# Fitting a helical minibinder to FlbT

This site on the flagellar biosynthesis repressor FlbT from Rhodospirillales posed a mixed chemical problem. Its helices and loops offered hydrophobic side chains interspersed with glutamates, an arginine and exposed backbone, so a binder had to cover greasy surface while accommodating polar groups.

Target sequence, possibly a single domain of the protein: MPLRLKLKPQEKIVIGNTVIENGSKSATFLIHSKSIILREKDIMQEEQANSPAKRIYYVSLLMYLSGSPEESKVHHPAFRELTRQFQEACPTPRAIELISIIGTRIFNEDFYGALKSARSLIEYEEKVLSEATKG

Starting binder, 64 residues forming two helices: MEEARREARRLIRRGRRTYRRFLRAKRRALERGGDPNDESVLRLRFAFFRPYFEALRILFRLFA

The two are predicted to dock like this:
């Protein structure tokens, strides 16, 4: 059962270990094998990962794009330390819940699900940090 | 309360600076053939977010 993939003009996606960029027109593909697929909006550059929650997302993204479990495990120490420090700094029920979900999904190799939960952690972090600019 | 927000803003700015320093250090290590995930690189990552984590400690009390 093939996956139907529709791309917008100039949309970049990751399929397996390859990044492709669509041309000037919308295109539809049928993917006949299982592959890792990420849309451009899910890709974060390292320089963009300039907060703890964004770094947690970025590390999870690197795990997802890794070619083997051994390569993914290289990132586990950074993930554990970042999440430990986040919980220590912001021990709210919401932060603890999100970090637990992310960790569980990474343990079960549900990396796409981990990215969704990490995006929620980014949103939560931004909400807390916004207090710095309220007057 | 306004003192806390000012301190948090200062810490956030400091965190941005230390993150850029971390990225430069990581690139230098990679140019020398180093492992970006080794112990010394992990220490740099830890230190660069310390101001951010202190800002989070201050701010969640105002928000939550």

All structures and effects on binding described here came from computer prediction, not from laboratory measurement. Each candidate was made from, and compared with, the best design so far, called the template. Mutations always refer to the binder.

## 1. R5W and Y19H

Both mutations lay in helix 1. Arg5 had formed a salt bridge with target Glu131 and hydrogen bonds to the backbone of Glu131 and Lys134. Tyr19 had packed on target Ala49 and Asn50 and hydrogen-bonded to Arg55 and nearby backbone. Predicted affinity decreased sharply, and no reliable pose emerged. Losing the charge or shrinking the ring could each have been responsible.

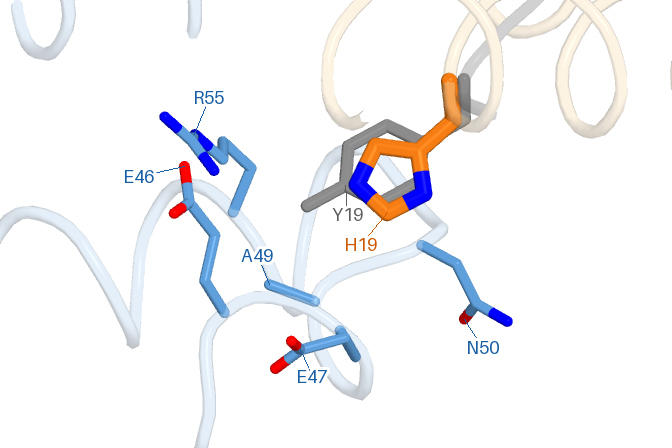
Y19H near target Glu46, Ala49, Asn50 and Arg55, with the old side chain gray, the new one orange and target residues blue. Dashes in these pictures mark polar contacts in a single prediction; some don't hold up in repeat predictions, and the text doesn't count them.

## 2. L42H and L56S

In helix 2, Leu42 had only grazed target Ala78, whereas Leu56 had nestled against Phe86, Val128 and Leu129. Computed binding went far down, leaving the binder's placement uncertain. A small, polar serine probably suited that hydrophobic patch poorly, although the histidine may also have mattered.

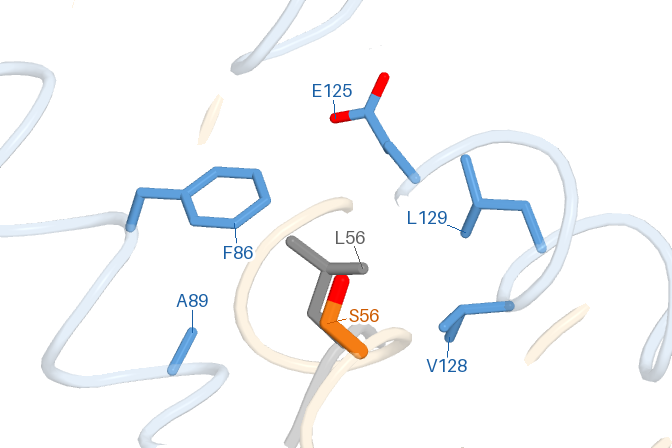
L56S beside target Phe86, Val128 and Leu129.

## 3. F49I

Phe49, in helix 2, had covered target Ser51, Pro52, Arg55 and Leu82. With isoleucine, predicted binding was weaker. The Ser51 contact disappeared, though the binder's Phe48 picked up target Asn50 and Arg55. Isoleucine branches right beside the backbone, a shape that may have fitted awkwardly here.

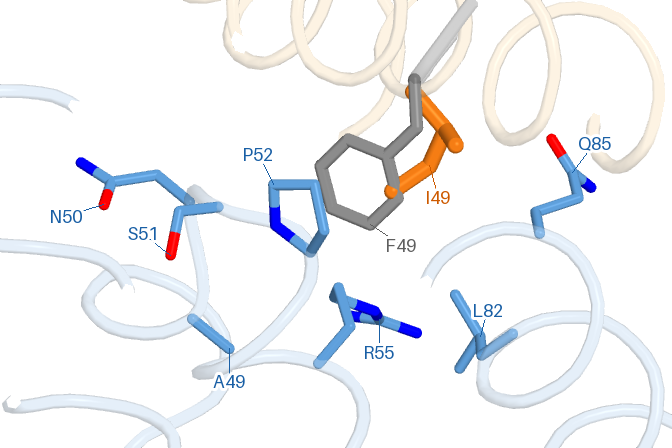
F49I among target Ser51, Pro52, Arg55 and Leu82.

## 4. R5Q

Glutamine replaced Arg5, the partner of target Glu131 and the adjacent backbone. This single mutation was expected to reduce affinity greatly, and it gave no dependable complex. Glutamine can donate hydrogen bonds but is shorter and neutral, suggesting that arginine's reach and charge mattered.

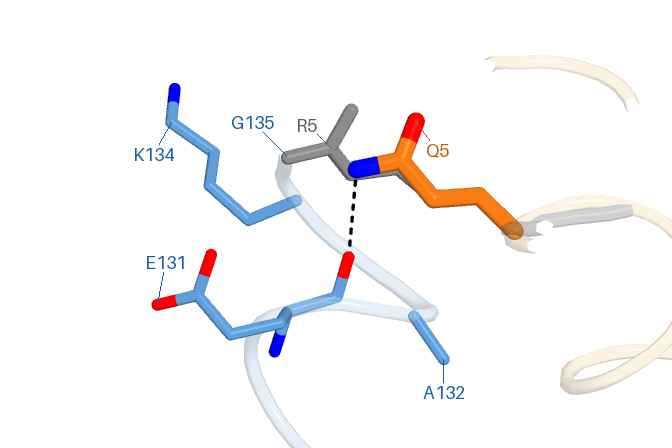
R5Q near target Glu131, Ala132 and Lys134.

## 5. Y19F

This mutation removed the hydroxyl from Tyr19, which had hydrogen-bonded to target Arg55 and the backbone of Glu46 and Ala49. Predicted affinity was essentially unchanged, so the template stayed. Phe19 lacked those bonds but packed on target Glu47, Ala49 and Asn50. The ring apparently supplied most of this position's value.

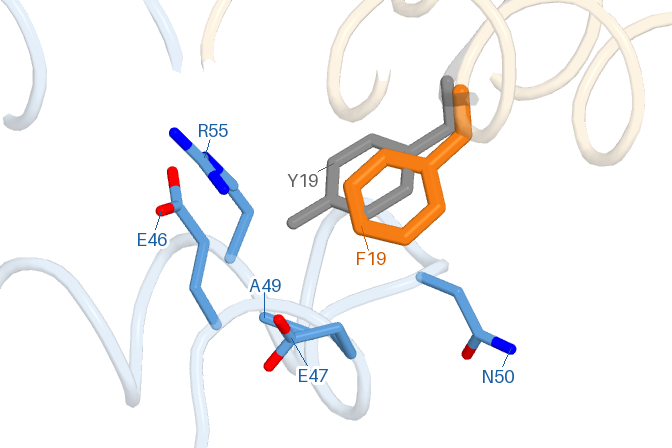
Y19F near target Glu46, Glu47, Ala49, Asn50 and Arg55.

## 6. L59D and F63I

Near the end of helix 2, Leu59 had touched target Leu129, Glu131 and Ala132, and Phe63 had touched Lys127, Val128 and Glu131. Computed binding went down. Neither replacement held a steady contact, and the binder's Arg5 lost its salt bridge. Aspartate may have been repelled by target Glu131, or isoleucine may have been too short.

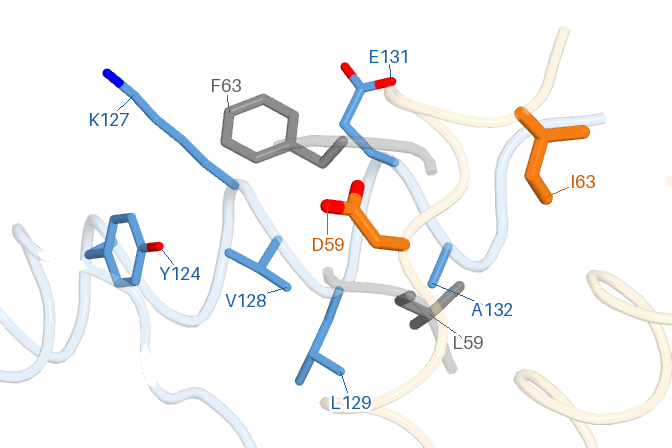
L59D and F63I near target Lys127, Val128, Leu129, Glu131 and Ala132.

## 7. R5E and F63M

This candidate reversed the charge of Arg5 and exchanged the Phe63 ring for a flexible chain; both residues had contacted target Glu131. Predicted binding was much weaker. Glu5 merely brushed target Glu131 and Ala132, while Met63 touched only Val128. Given candidate 4, the likelier culprit was Glu5, which set one acid against another.

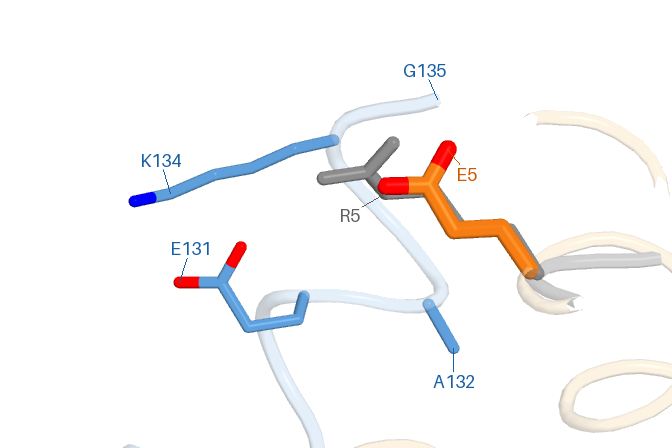
R5E near target Glu131, Ala132 and Lys134.

## 8. R9L and R57I

Arg9, in helix 1, had hydrogen-bonded to the backbone of target Ala132, and Arg57, in helix 2, had rested on Ala89. Predicted affinity decreased steeply, with no trustworthy binding mode. Leucine's side chain could not supply that hydrogen bond, but the two mutations' effects could not be separated.

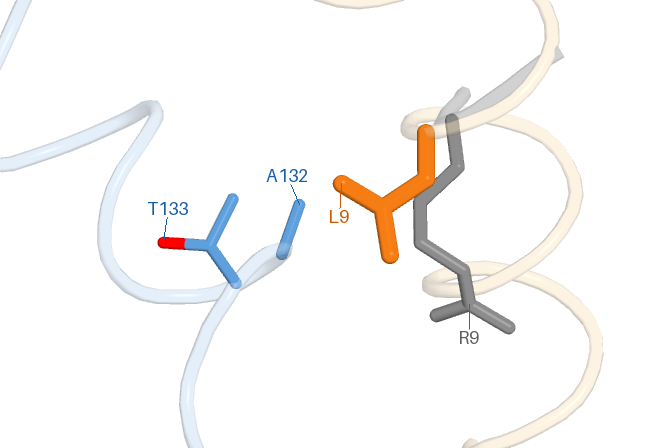
R9L beside target Ala132 and Thr133.

## 9. Y19Q

Glutamine replaced Tyr19, whose ring had lain against target Ala49 and Asn50. Computed binding went down heavily, and the binder found no convincing position. Since phenylalanine had been tolerated, a broad aromatic face seemed more important here than hydrogen-bonding ability.

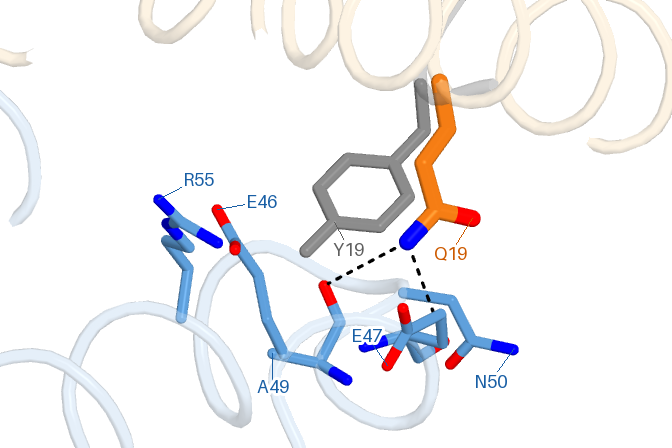
Y19Q near target Ala49, Asn50 and Arg55.

## 10. Y19F and F63M

Two earlier mutations were combined, replacing Tyr19 at target Ala49 and Asn50, and Phe63 at Lys127, Val128 and Glu131. Predicted affinity increased, and this candidate became the template. Phe19 retained both packing contacts, and Met63 lay against target Val128 and Glu131. Because Y19F alone had been neutral, the gain probably came from methionine's adaptable shape or from the combination.

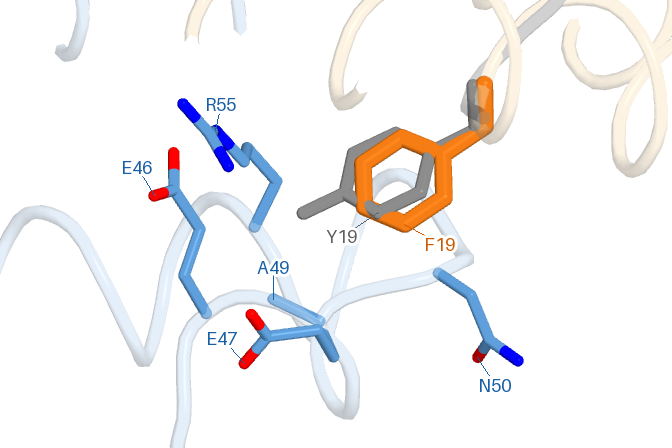
Y19F near target Glu47, Ala49 and Asn50.

## 11. A64Q

The binder's last residue, Ala64, had made no lasting target contact. Changing it to glutamine was expected to reduce affinity. Gln64 made none either, while the binder's Tyr52 lost its hydrogen bond to the backbone of target Asn50. The contacts did not explain how this distant mutation acted.

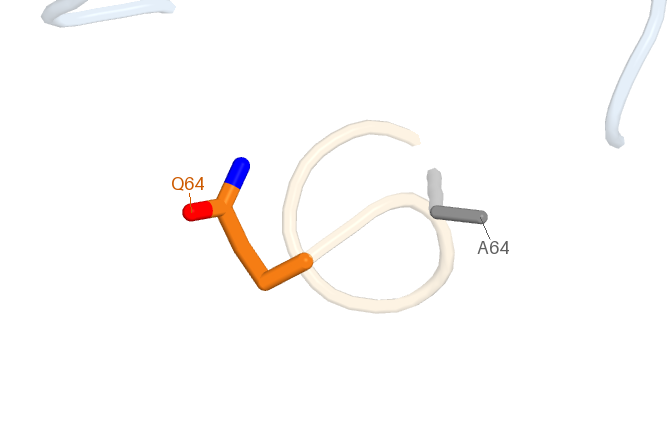
A64Q, with the old binder laid onto the new pose and no target residue close enough to draw.

## 12. R9Q and F53W

Arg9 had bonded to the backbone of target Ala132, while Phe53, midway along helix 2, had sat among Pro52, Gln85, Phe86 and Ala89. Predicted binding was far weaker. Yet both replacements kept those contacts, and Trp53 added a hydrogen bond to target Gln85. Tryptophan's bulk or the lost charge might have been costly, but the contacts offered no clear explanation.

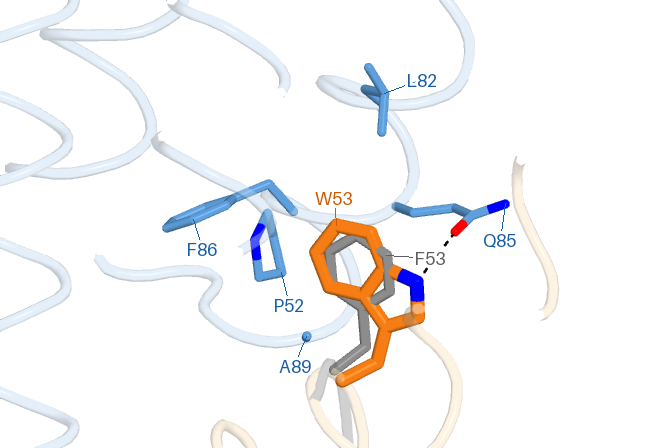
F53W among target Pro52, Gln85, Phe86 and Ala89.

## 13. R45L and L56I

In helix 2, Arg45 had no steady contact in the template, though it had been near target Arg55 in the starting design. Leu56 had packed on target Phe86, Val128 and Leu129. Computed binding went up, and both mutations were carried forward. Leu45 packed on target Arg55, and Ile56 met Phe86, Ala89 and Cys90. Removing a positive charge near Arg55 may have helped, as may the rearranged hydrophobic packing; neither mutation was tested alone.

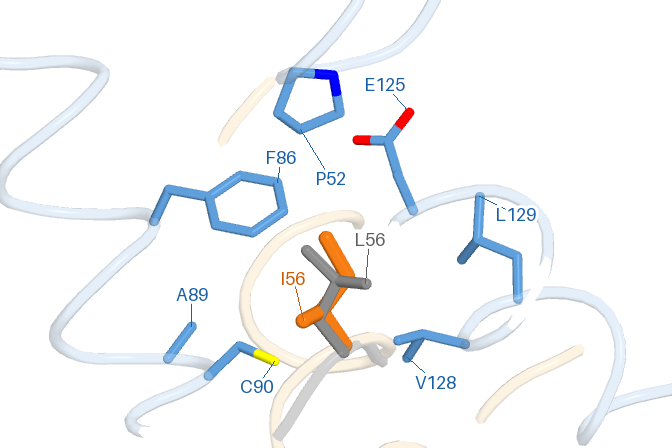
L56I among target Phe86, Ala89, Cys90, Val128 and Leu129.

## 14. F22W

Phe22, in helix 1, had leaned on target Glu46. With tryptophan there, predicted affinity decreased greatly. Trp22 contacted target Arg55 instead, while the binder's Leu45 lost Arg55 and its Phe48 lost Asn50 and Ser51. The larger ring probably disturbed its neighbours' packing.

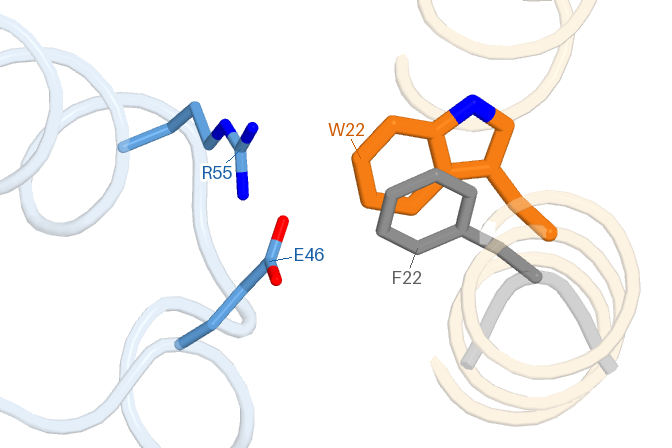
F22W near target Glu46 and Arg55.

## 15. R16H and F53W

Arg16, in helix 1, had just skimmed target Asn50, and Phe53 had occupied the patch formed by Pro52, Gln85, Phe86 and Ala89. The pair was expected to reduce affinity substantially. His16 remained peripheral, and Trp53 again hydrogen-bonded to target Gln85. A second large loss involving tryptophan suggested that it was too bulky, although it was never tried alone.

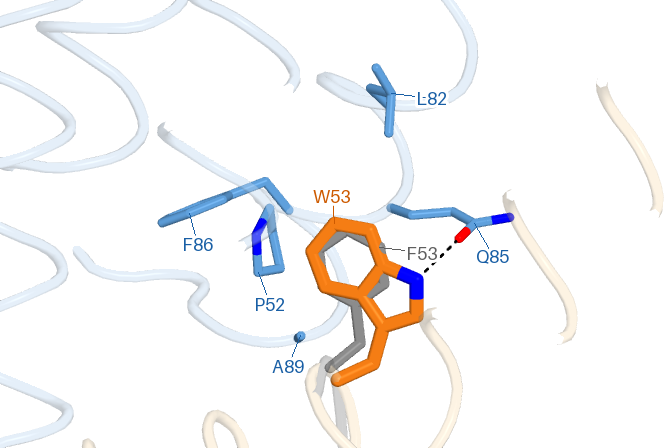
F53W against target Pro52, Leu82, Gln85, Phe86 and Ala89.

## 16. K26R

Lys26, in helix 1, had formed a salt bridge with target Glu46 while lying near the like-charged Arg55. Arginine made predicted binding weaker. The salt bridge survived, but the binder's Phe22 shifted from target Glu46 to Arg55. The broader charged group may have upset local packing, though the contacts left the cause unclear.

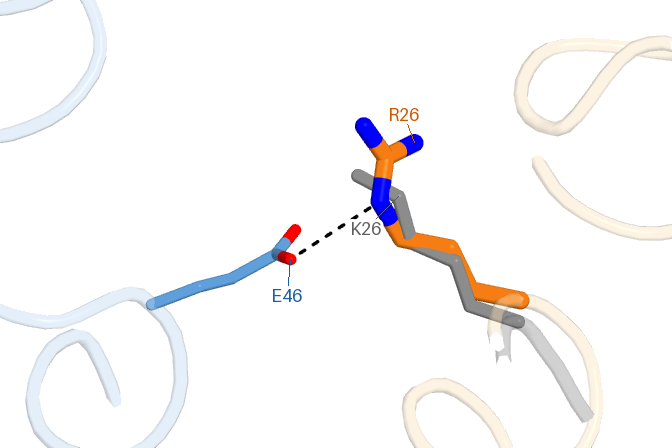
K26R beside target Glu46.

## 17. F60A

Phe60, late in helix 2, had spread across target Ala89, Cys90, Pro91 and Thr92. Trimming it to alanine left computed binding about level, and the template was retained. Ala60 touched only target Cys90, so the ring's contacts with this loop apparently contributed little.

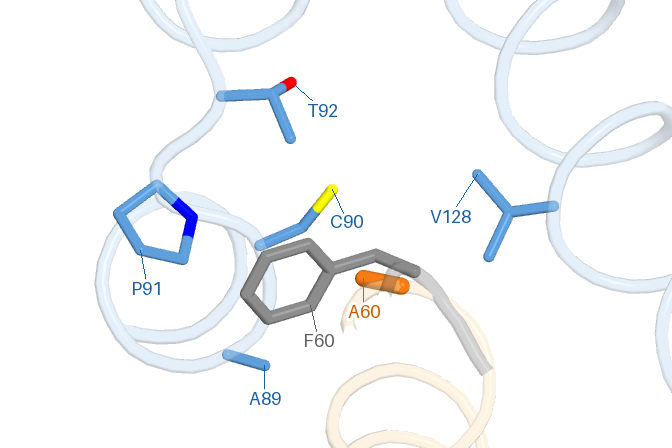
F60A near target Ala89, Cys90, Pro91 and Thr92.

## 18. L23R and L62K

Leu23, in helix 1, had packed on target Glu46 and Glu47, and Leu62, in helix 2, on Glu131. Computed binding went down sharply. Arg23 touched only Glu47, Lys62 had no stable partner, and neither formed a salt bridge. One or both leucines had probably been useful for covering the glutamates' carbon chains.

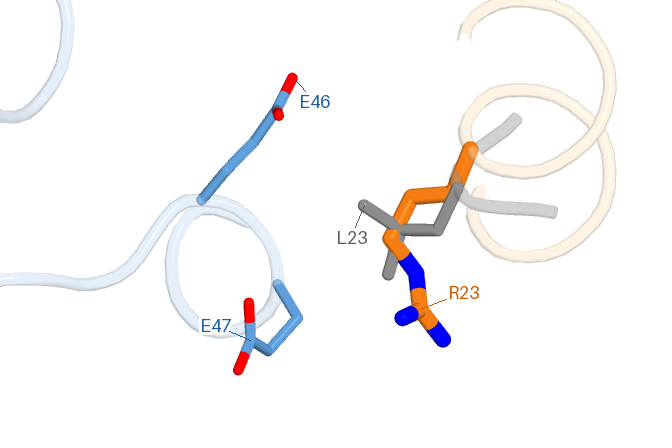
L23R beside target Glu46 and Glu47.

## 19. F49L

In the template, Phe49 had contacted target Arg55 and Leu82. Leucine was expected to enhance affinity, and the mutation was kept. Leu49 packed on target Pro52 and Leu82, while the binder's Phe48 took up Arg55. Leucine branches farther from the backbone than isoleucine and may have fitted better, although candidate 3 had used a different template.

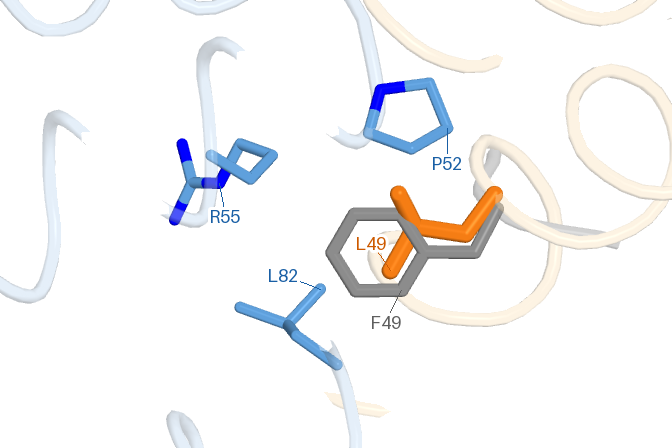
F49L among target Pro52, Arg55 and Leu82.

## The final design

Candidate 19 was the best overall, carrying Y19F, R45L, F49L, L56I and F63M. Its predicted binding was far stronger than the starting design's, and its interface was modelled with confidence.

Final sequence: MEEARREARRLIRRGRRTFRRFLRAKRRALERGGDPNDESVLRLLFAFLRPYFEAIRILFRLMA

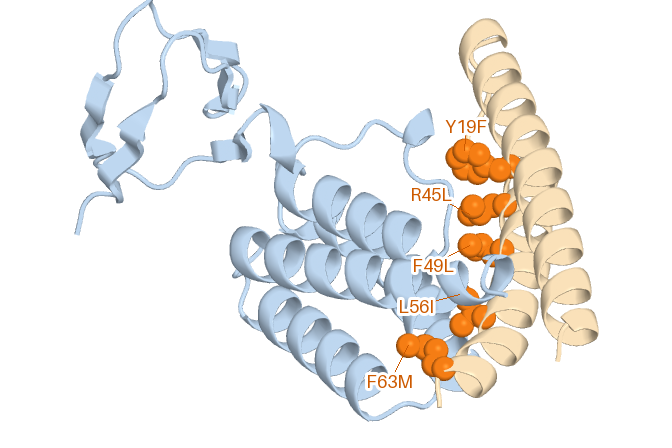
The whole final complex, with the target pale blue, the binder pale orange and side chains that differ from the start as orange spheres.

## What the predictions favored

On helix 1, the predictions favored arginine at position 5 to engage target Glu131, and lysine at 26 to pair with Glu46. Position 19 needed an aromatic ring against target Ala49 and Asn50, with the hydroxyl optional. Phenylalanine was preferred to tryptophan at 22. Keeping the binder's Arg9 and Leu23 also looked prudent, though each was changed only alongside another mutation.

On helix 2, they favored closely fitted hydrophobic side chains: leucine at 49 against target Pro52 and Leu82, phenylalanine at 53 and isoleucine at 56 around Phe86 and Ala89, and leucine at 59 and methionine at 63 around Val128 and Glu131. Leucine at 45 belonged to a favorable pair, while the ring at 60 appeared dispensable.

The predictions argued against removing the positive charge at 5, bringing acids near target Glu131, enlarging rings to tryptophan at 22 and probably 53, and putting polar or charged side chains in place of the packing leucines, even beside a glutamate.